# Editing a helical minibinder against a DUF1320 domain-containing protein

The target is a DUF1320 domain-containing protein from Pseudomonadaceae.

Target sequence: MSYANFEDYRNEFGDDDRPSDDAETRVVRAIERASRLADTYIRSNGITVPLTDPVAIGDVRGPVLDIARYNAWPDTDTENLRKRYEDAIAFFEGIAAGKIHLISNGQVTTGSKLTNIRLFRA

Starting binder: MSLDELFDRAVELQIEIDKMGVDEPKEAWREALHTISRDLGAAEEGEIDEDDLRDEIEALIEELERAIREARRAA

Backbone model:
Amino acid sequence: MSYANFEDYRNEFGDDDRPSDDAETRVVRAIERASRLADTYIRSNGITVPLTDPVAIGDVRGPVLDIARYNAWPDTDTENLRKRYEDAIAFFEGIAAGKIHLISNGQVTTGSKLTNIRLFRA
Amino acid sequence: MSLDELFDRAVELQIEIDKMGVDEPKEAWREALHTISRDLGAAEEGEIDEDDLRDEIEALIEELERAIREARRAA
């Protein structure tokens, strides 16, 4: 399950990351891997993965795209690219630590007692 | 275990270490995880040796597990 698609990537970063037709495949795979990484952080706080609520997916889409962009182009490393990546990782670390709460249509159904997850400090 | 599964395990261990408040070189472990994260894509594309990457991830897992054991003993 991926929390973003190639169109989302294009909308966020524009065309300056696309030198060839092979770029789409590389980006899609990076997004899939970034989504898998996001799930590892999210489930460590007891939240059921993959996310299914459009609001929660929307909250993670940006960080997933930032991770995907950084990882898709290993030969490219700028201060801005690395900073966005680190901020995205910090976001998921915050979810794992319970400091950031995902908002999911007013409630999250889990095998635990988590019911109303909100994006704020715990 | 697949490379993705090994990487998931390493991330889970790093999360546990962060929750424990361990005074270890966390930055070095995080940097290793960031490098491995990029290398997983390269390995999928055949650009780097999967066996070398597996060894690297397994070495990191052992280091993180050792740090957790040491932290628990001190608690």
């Amino acid at each position: 399950m991926s929390y973003a698609n190639f169109e989302d990537y294009r909308n966020e970063f524009g065309d300056d990351d696309r030198p060839s037709d092979d770029a789409e495949t590389r980006v899609v795979r990076a997004i899939e891997r970034a989504s898998r990484l996001a799930d590892t952080y999210i489930r460590s706080n007891g939240i059921t993965v993959p996310l299914t609520d459009p609001v929660a997916i929307g909250d993670v889409r940006g960080p997933v795209l930032d991770i995907a962009r950084y990882n898709a182009w290993p030969d490219t490393d700028t201060e801005n690219l690395r900073k966005r990546y680190e901020d995205a990782i910090a976001f998921f670390e915050g979810i794992a630590a319970g400091k950031i709460h995902l908002i999911s249509n007013g409630q999250v159904t889990t095998g635990s007692k988590l019911t109303n997850i909100r994006l704020f400090r715990a | 275990m697949s490379l993705d599964e090994l990487f998931d395990r390493a991330v889970e261990l790093q999360i546990e270490i962060d929750k424990m408040g361990v005074d270890e070189p966390k930055e070095a472990w995080r940097e290793a995880l960031h490098t491995i994260s990029r290398d997983l894509g390269a390995a999928e594309e055949g650009e780097i040796d999967e066996d070398d990457l597996r060894d690297e991830i397994e070495a990191l897992i052992e280091e993180l597990e050792r740090a957790i054991r040491e932290a628990r003993r001190a608690a």

All structures and binding outcomes here are computed predictions, with no experiment behind them.

## D4P, E12Q, R30Q and R38E

Together, D4P, E12Q, R30Q and R38E weaken predicted binding relative to the starting design, which remains the baseline. The binder gives up salt bridges from Asp4 and Glu12, in its first helix, to target Arg33 and Arg43, and from Arg30, in its second, to target Glu93. Binder Arg38 hydrogen-bonds to the target backbone at Tyr70, Trp73, Pro74 and Thr76, whereas glutamate holds only Tyr70. Any of these losses could contribute.

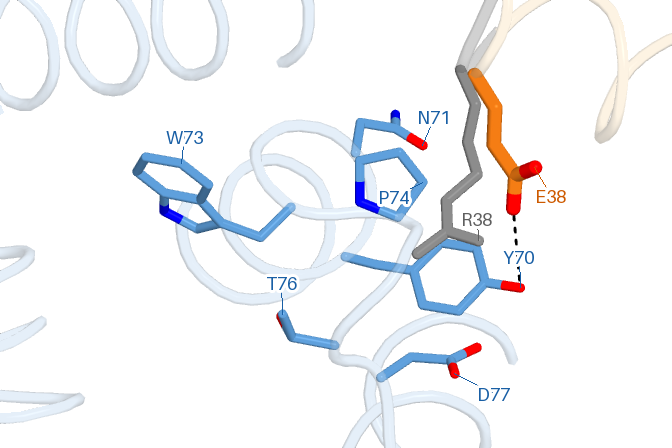
R38E beside target Tyr70, Asn71 and the Trp73–Asp77 loop, with the old side chain gray, the new one orange and target residues blue. These views use one predicted model apiece and draw its polar contacts as dashes; some don't hold up in repeat predictions, and the text doesn't count them.

## V11T and G41Q

This mutant is predicted to bind more tightly and becomes the baseline. Binder Thr11, similar in shape to valine, keeps its place against target Leu37, Thr40 and Tyr41. In the second helix, binder Gly41 only grazes target Arg33, but glutamine hydrogen-bonds to it and to the backbone of Arg26. That added reach is the likelier source of the gain, although neither edit is tested alone.

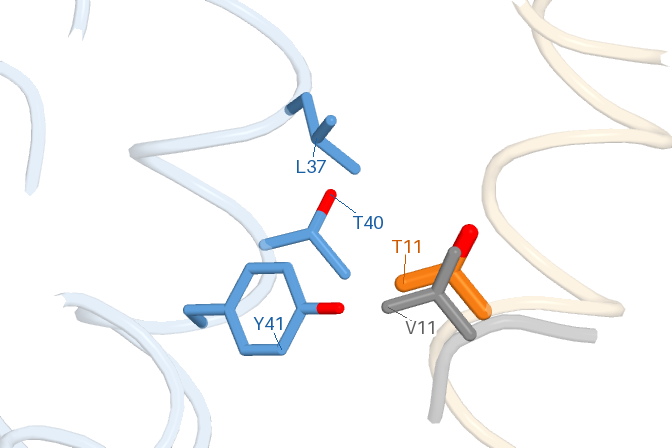
V11T beside target Leu37, Thr40 and Tyr41.

## I15T and R30M

The I15T and R30M pair seems to hurt predicted binding and is dropped. Binder Ile15, in the first helix, rests on target Thr40, Tyr41 and Ser44. In the mutant the binder shifts, with Thr15 meeting target Arg43 and Met30 trading the Glu93 salt bridge for Thr40 and Tyr41. A smaller, more polar residue at 15 may anchor this patch less well.

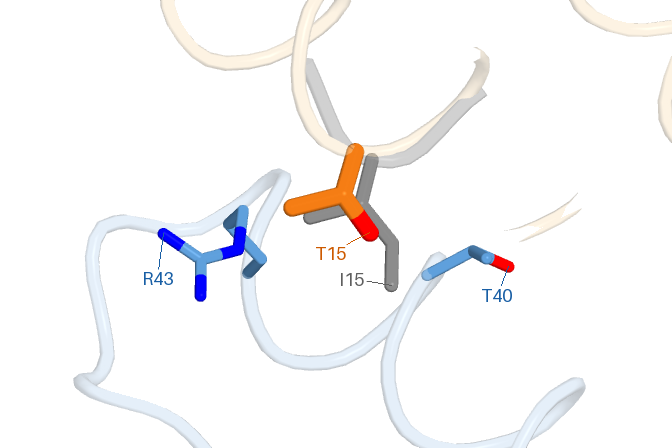
I15T near target Thr40 and Arg43, with the old binder laid onto the new pose.

## E12W and I15Y

Against the baseline, E12W with I15Y sharply lowers predicted affinity and is discarded. No reliable placement of the binder emerges, so the new contacts are unknown. The edits remove the charge that pairs with target Arg43 and put bulky rings on neighbouring turns of the first helix, where they may not fit.

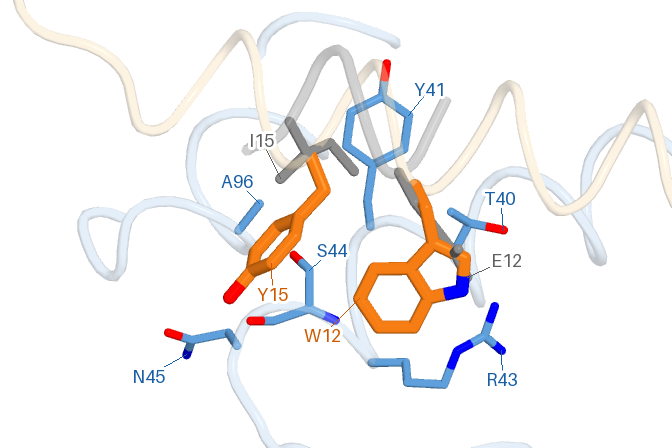
I15Y and E12W laid onto the earlier pose, near target Thr40, Tyr41, Arg43, Ser44, Asn45 and Ala96.

## K19Y and R38M

K19Y and R38M weaken predicted binding, leaving the baseline unchanged. In the binder's first helix, Lys19 hydrogen-bonds to the backbone of target Ser44, while tyrosine lies against Lys113 instead. Binder Met38 still touches target Tyr70 and Asn71 but loses Pro74 and cannot donate arginine's hydrogen bond to the Tyr70 backbone. Nonpolar contact appears a poor substitute for these bonds.

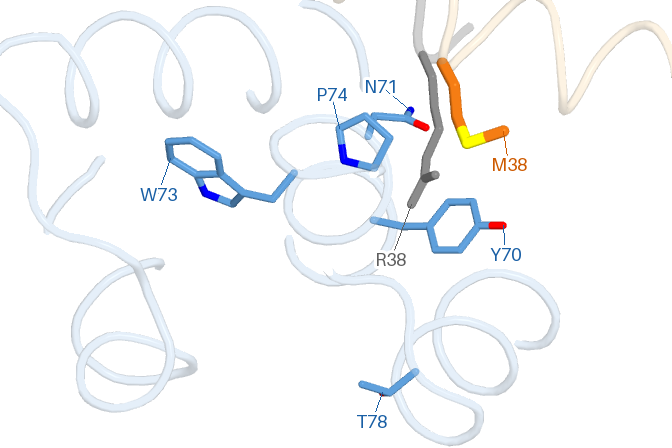
R38M beside target Tyr70, Asn71, Trp73, Pro74 and Thr78.

## E5D, D8T, S37G and Q41M

This mutant binds more tightly than the baseline in the prediction, and all four edits are carried forward. In the binder's first helix, Asp5 takes over the salt bridge to target Arg36 that D8T removes. In the second, Gly37 gives up serine's hydrogen bond to target Asn71, and Met41 exchanges glutamine's hydrogen bonds for a seat among target Arg26, Ala30, Ala72 and Pro74. A flexible, nonpolar chain plausibly suits this largely hydrocarbon recess, but the credit cannot be divided.

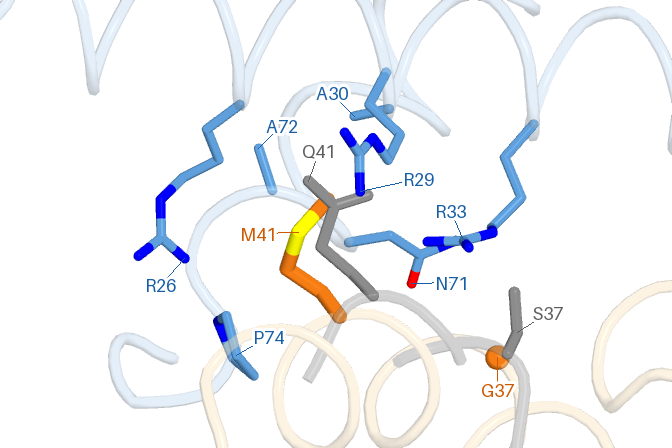
Q41M and S37G among target Arg26, Arg29, Ala30, Arg33, Asn71, Ala72 and Pro74.

## D18E and M41L

D18E with M41L appears to harm predicted binding and is not kept. Binder Glu18, in the first helix, makes no lasting contact, ending aspartate's close approach to the like-charged target Glu93. Binder Leu41 touches target Arg26 and Arg29 but misses Ala30, Ala72 and Pro74. Relief of repulsion should help, so leucine's shorter, branched shape is the stronger suspect.

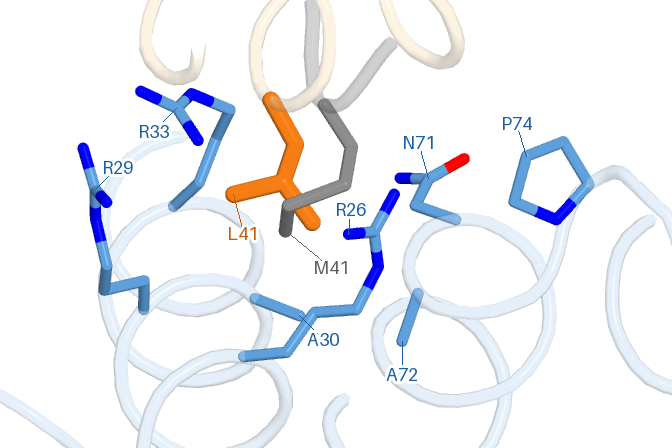
M41L among target Arg26, Arg29, Ala30, Arg33, Asn71, Ala72 and Pro74.

## D4Y, R38Q, A42V and E44Q

Relative to the baseline, these edits greatly reduce predicted affinity and are set aside. Binder Asp4 and Glu44 lose their charges, and with them salt bridges to target Arg33 and, for Glu44, Arg29. The binder moves: Tyr4 lands on target Arg36 and Thr40, Gln38 leaves the Trp73–Asp77 loop for Tyr85, and Val42 loses alanine's contact with Pro74. Several anchors disappear at once, which probably explains the displacement.

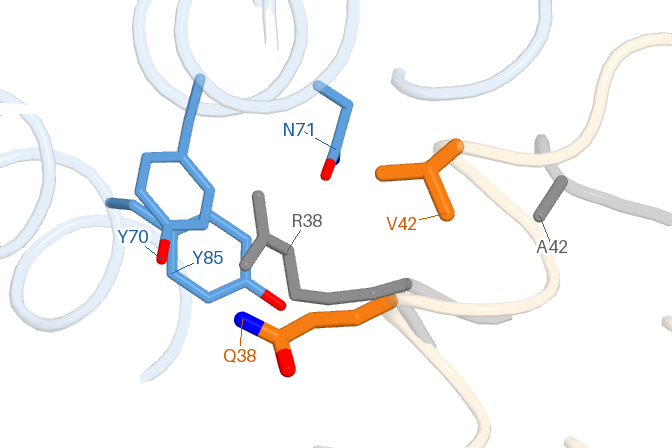
R38Q and A42V near target Tyr70, Asn71 and Tyr85, with the old binder laid onto the new pose.

## I15W and E45K

I15W and E45K weaken modelled binding, so the baseline stands. Binder Trp15 hydrogen-bonds to target Ser44 and reaches Glu93, Ala96 and Ala97, but abandons Thr40 and Tyr41. In the second helix, Lys45 gains a salt bridge to target Asp22 while placing a positive charge beside Arg26, glutamate's former partner. The new contacts apparently fail to repay those they displace.

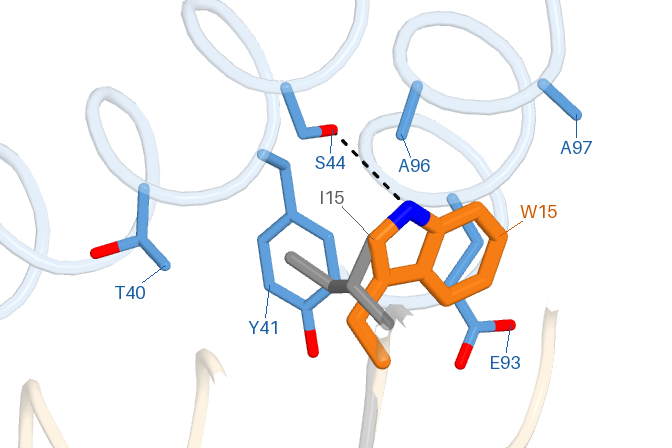
I15W beside target Thr40, Tyr41, Ser44, Glu93, Ala96 and Ala97.

## D5S, E12A, R38K and L40M

Compared with the baseline, this mutant is predicted to bind more weakly and is dropped. The second-helix edits are conservative: binder Lys38 keeps arginine's backbone hydrogen bonds, though not its salt bridge to target Asp77, and Met40 leans on target Arg33 as leucine does. Binder Ser5 and Ala12 forfeit salt bridges to target Arg36 and Arg43. Since binder Asp4 picks up Arg36, the unpaired Arg43 may matter more.

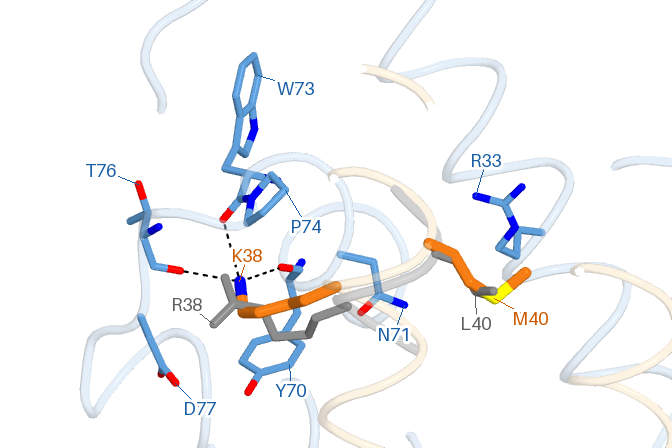
R38K and L40M beside target Arg33, Tyr70, Asn71 and the Trp73–Asp77 loop.

## E12Q and R30Q

E12Q with R30Q seems to hurt predicted binding badly and is discarded. The model cannot place this mutant with any certainty. Glutamine can hydrogen-bond, but it lacks the charge that pairs binder Glu12 with target Arg43, or binder Arg30 with target Glu93. This mutant alone cannot show which loss counts more.

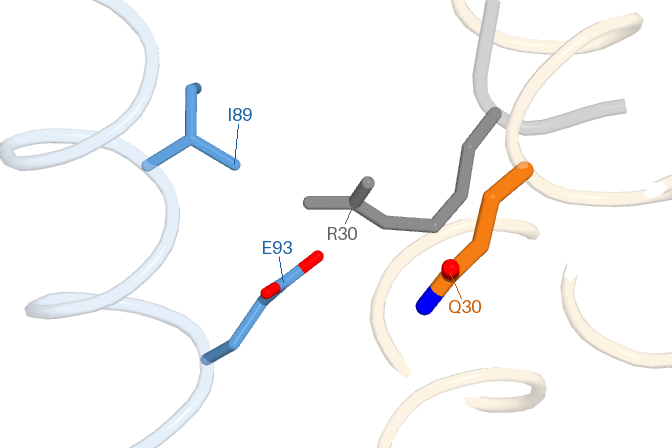
R30Q laid onto the earlier pose, near target Ile89 and Glu93.

## T8Q and R38H

Set against the baseline, T8Q with R38H lowers predicted affinity and is not retained. Binder Gln8 improves on threonine's glancing contacts, lying against target Arg36 and hydrogen-bonding to Thr40. Binder His38 bonds to the backbone of target Tyr70 and Pro74 but loses Trp73, Thr76 and Asp77. Shorter and mostly neutral, histidine probably serves this loop less well than arginine.

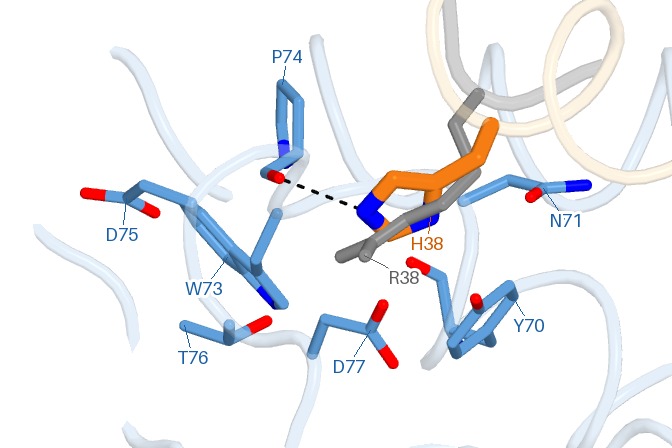
R38H beside target Tyr70, Asn71 and the Trp73–Asp77 loop.

## T8A, E12Y, I15M and R38H

These edits severely weaken predicted binding, and none is kept. The mutant has no dependable bound arrangement to inspect. Binder Thr8 offers little contact to lose, but the other edits simultaneously replace the partners of target Arg43, the Thr40–Tyr41 patch and the loop, which may leave too little to orient the helices.

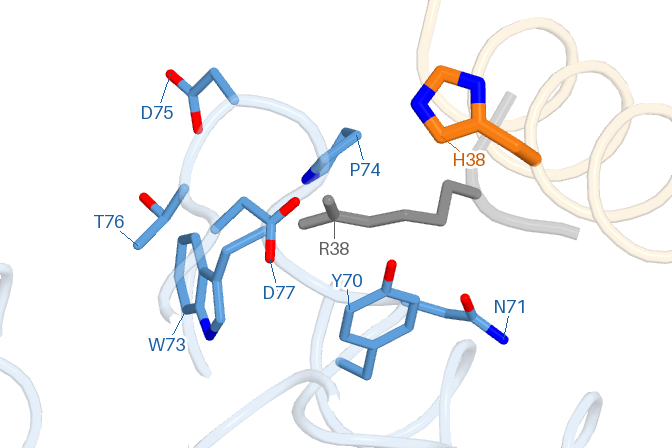
R38H laid onto the earlier pose, near target Tyr70, Asn71 and the Trp73–Asp77 loop.

## T8I, E12R, G37R and R38I

This mutant is expected to bind far more weakly than the baseline, which stays in place. The binder shifts, and Arg12, now sharing the charge of target Arg43, meets Leu37, Thr40 and Tyr41 instead. Binder Ile8 rests on target Arg36, Arg37 only brushes target Asn71, and Ile38 retains just Pro74. The charge reversal and the lost loop hydrogen bonds are both plausible causes.

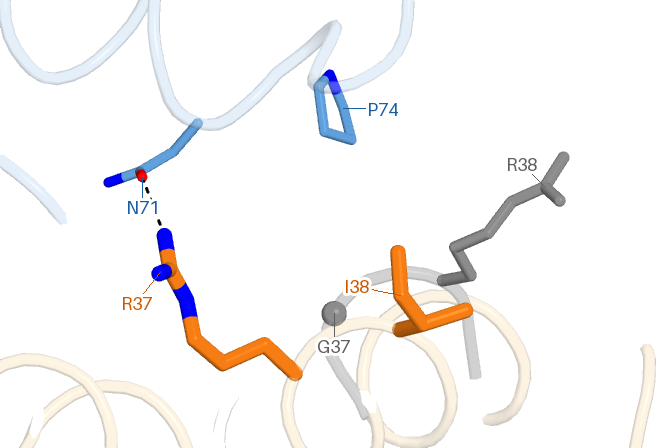
R38I and G37R near target Asn71 and Pro74, with the old binder laid onto the new pose.

## D4S and E44K

D4S with E44K appears very damaging to predicted binding and is dropped. In the baseline, binder Asp4 and Glu44 converge on target Arg33 from different helices, with Glu44 also pairing with Arg29. Ser4 keeps only a hydrogen bond to Arg33, and Lys44 scarcely reaches it. This arginine-rich surface seems to need negative charge opposite it.

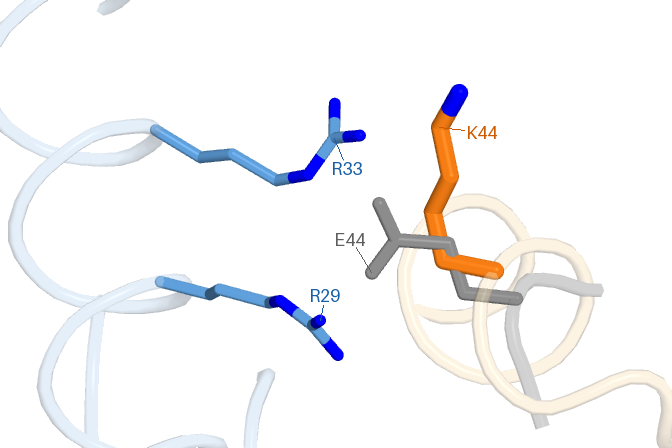
E44K beside target Arg29 and Arg33.

## R30Q and E44D

Relative to the baseline, R30Q with E44D raises predicted affinity, and both edits are adopted. Binder Asp44 keeps the salt bridge to target Arg33 while releasing Arg29, and Gln30 loses the bridge to target Glu93. Binder His34 regains contacts with target Tyr85 and Ile89 that it has in the starting design. That may help, though the edited residues' own contacts do not explain the gain. Since R30Q is tolerated here, E12Q looks the likelier cause of the large drop when those two are paired.

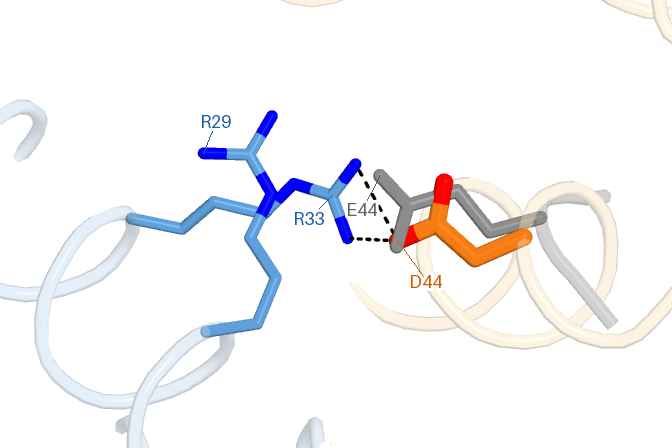
E44D beside target Arg29 and Arg33.

## F7I, E31R, R38Y and L40W

Together these edits greatly weaken predicted binding and are discarded. Binder Ile7 loses phenylalanine's contact with target Leu37, and Arg31 turns a salt bridge with target Arg82 into a meeting of like charges. Binder Tyr38 holds only Pro74 in the target loop. Binder Trp40 stays against target Arg33, but neighbouring Met41 loses Ala72 and Pro74. Repulsion and poorer fit probably both contribute.

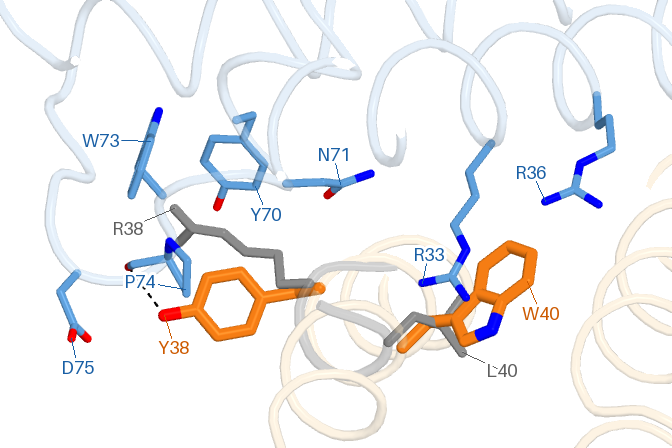
R38Y and L40W beside target Arg33, Arg36, Tyr70, Asn71, Trp73, Pro74 and Asp75.

## The resulting design

The best design is the R30Q and E44D mutant, which also carries E5D, D8T, V11T, S37G and methionine in place of the original Gly41. Its interface is modelled with confidence, and it is predicted to bind far better than the starting design.

Final binder: MSLDDLFTRATELQIEIDKMGVDEPKEAWQEALHTIGRDLMAADEGEIDEDDLRDEIEALIEELERAIREARRAA

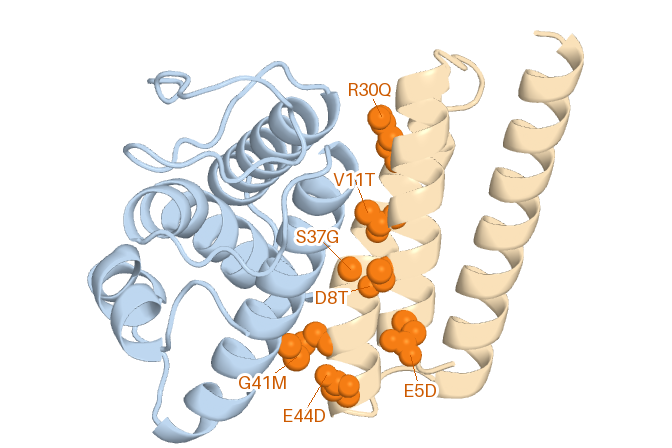
The final complex, with the target pale blue, the binder pale orange and side chains that differ from the start as orange spheres.

## What the target asks of a binder

The predictions favor acidic residues opposite the target's arginines: binder Asp4 and Asp44 at Arg33, Asp5 at Arg36, Glu12 at Arg43, Glu31 at Arg82 and Glu45 at Arg26. They also favor binder Arg38, whose long side chain donates hydrogen bonds to the target backbone at Tyr70, Trp73 and Thr76.

Around these polar anchors, fit appears to matter more than size. The preferred arrangement has binder Phe7 on target Leu37, compact Thr11 and Ile15 on Thr40 and Tyr41, His34 on Tyr85 and Ile89, and flexible Met41 reaching Ala30, Ala72 and Pro74. Binder positions 8, 30 and 37 can give up their original polar bonds.

The predictions argue against neutralizing or reversing the acids that face arginines, putting large rings at 15, shortening Met41 or replacing Arg38. Every mutant altered at binder position 12, 15 or 38 fares worse, although each carries other edits too, so these preferences remain inferences.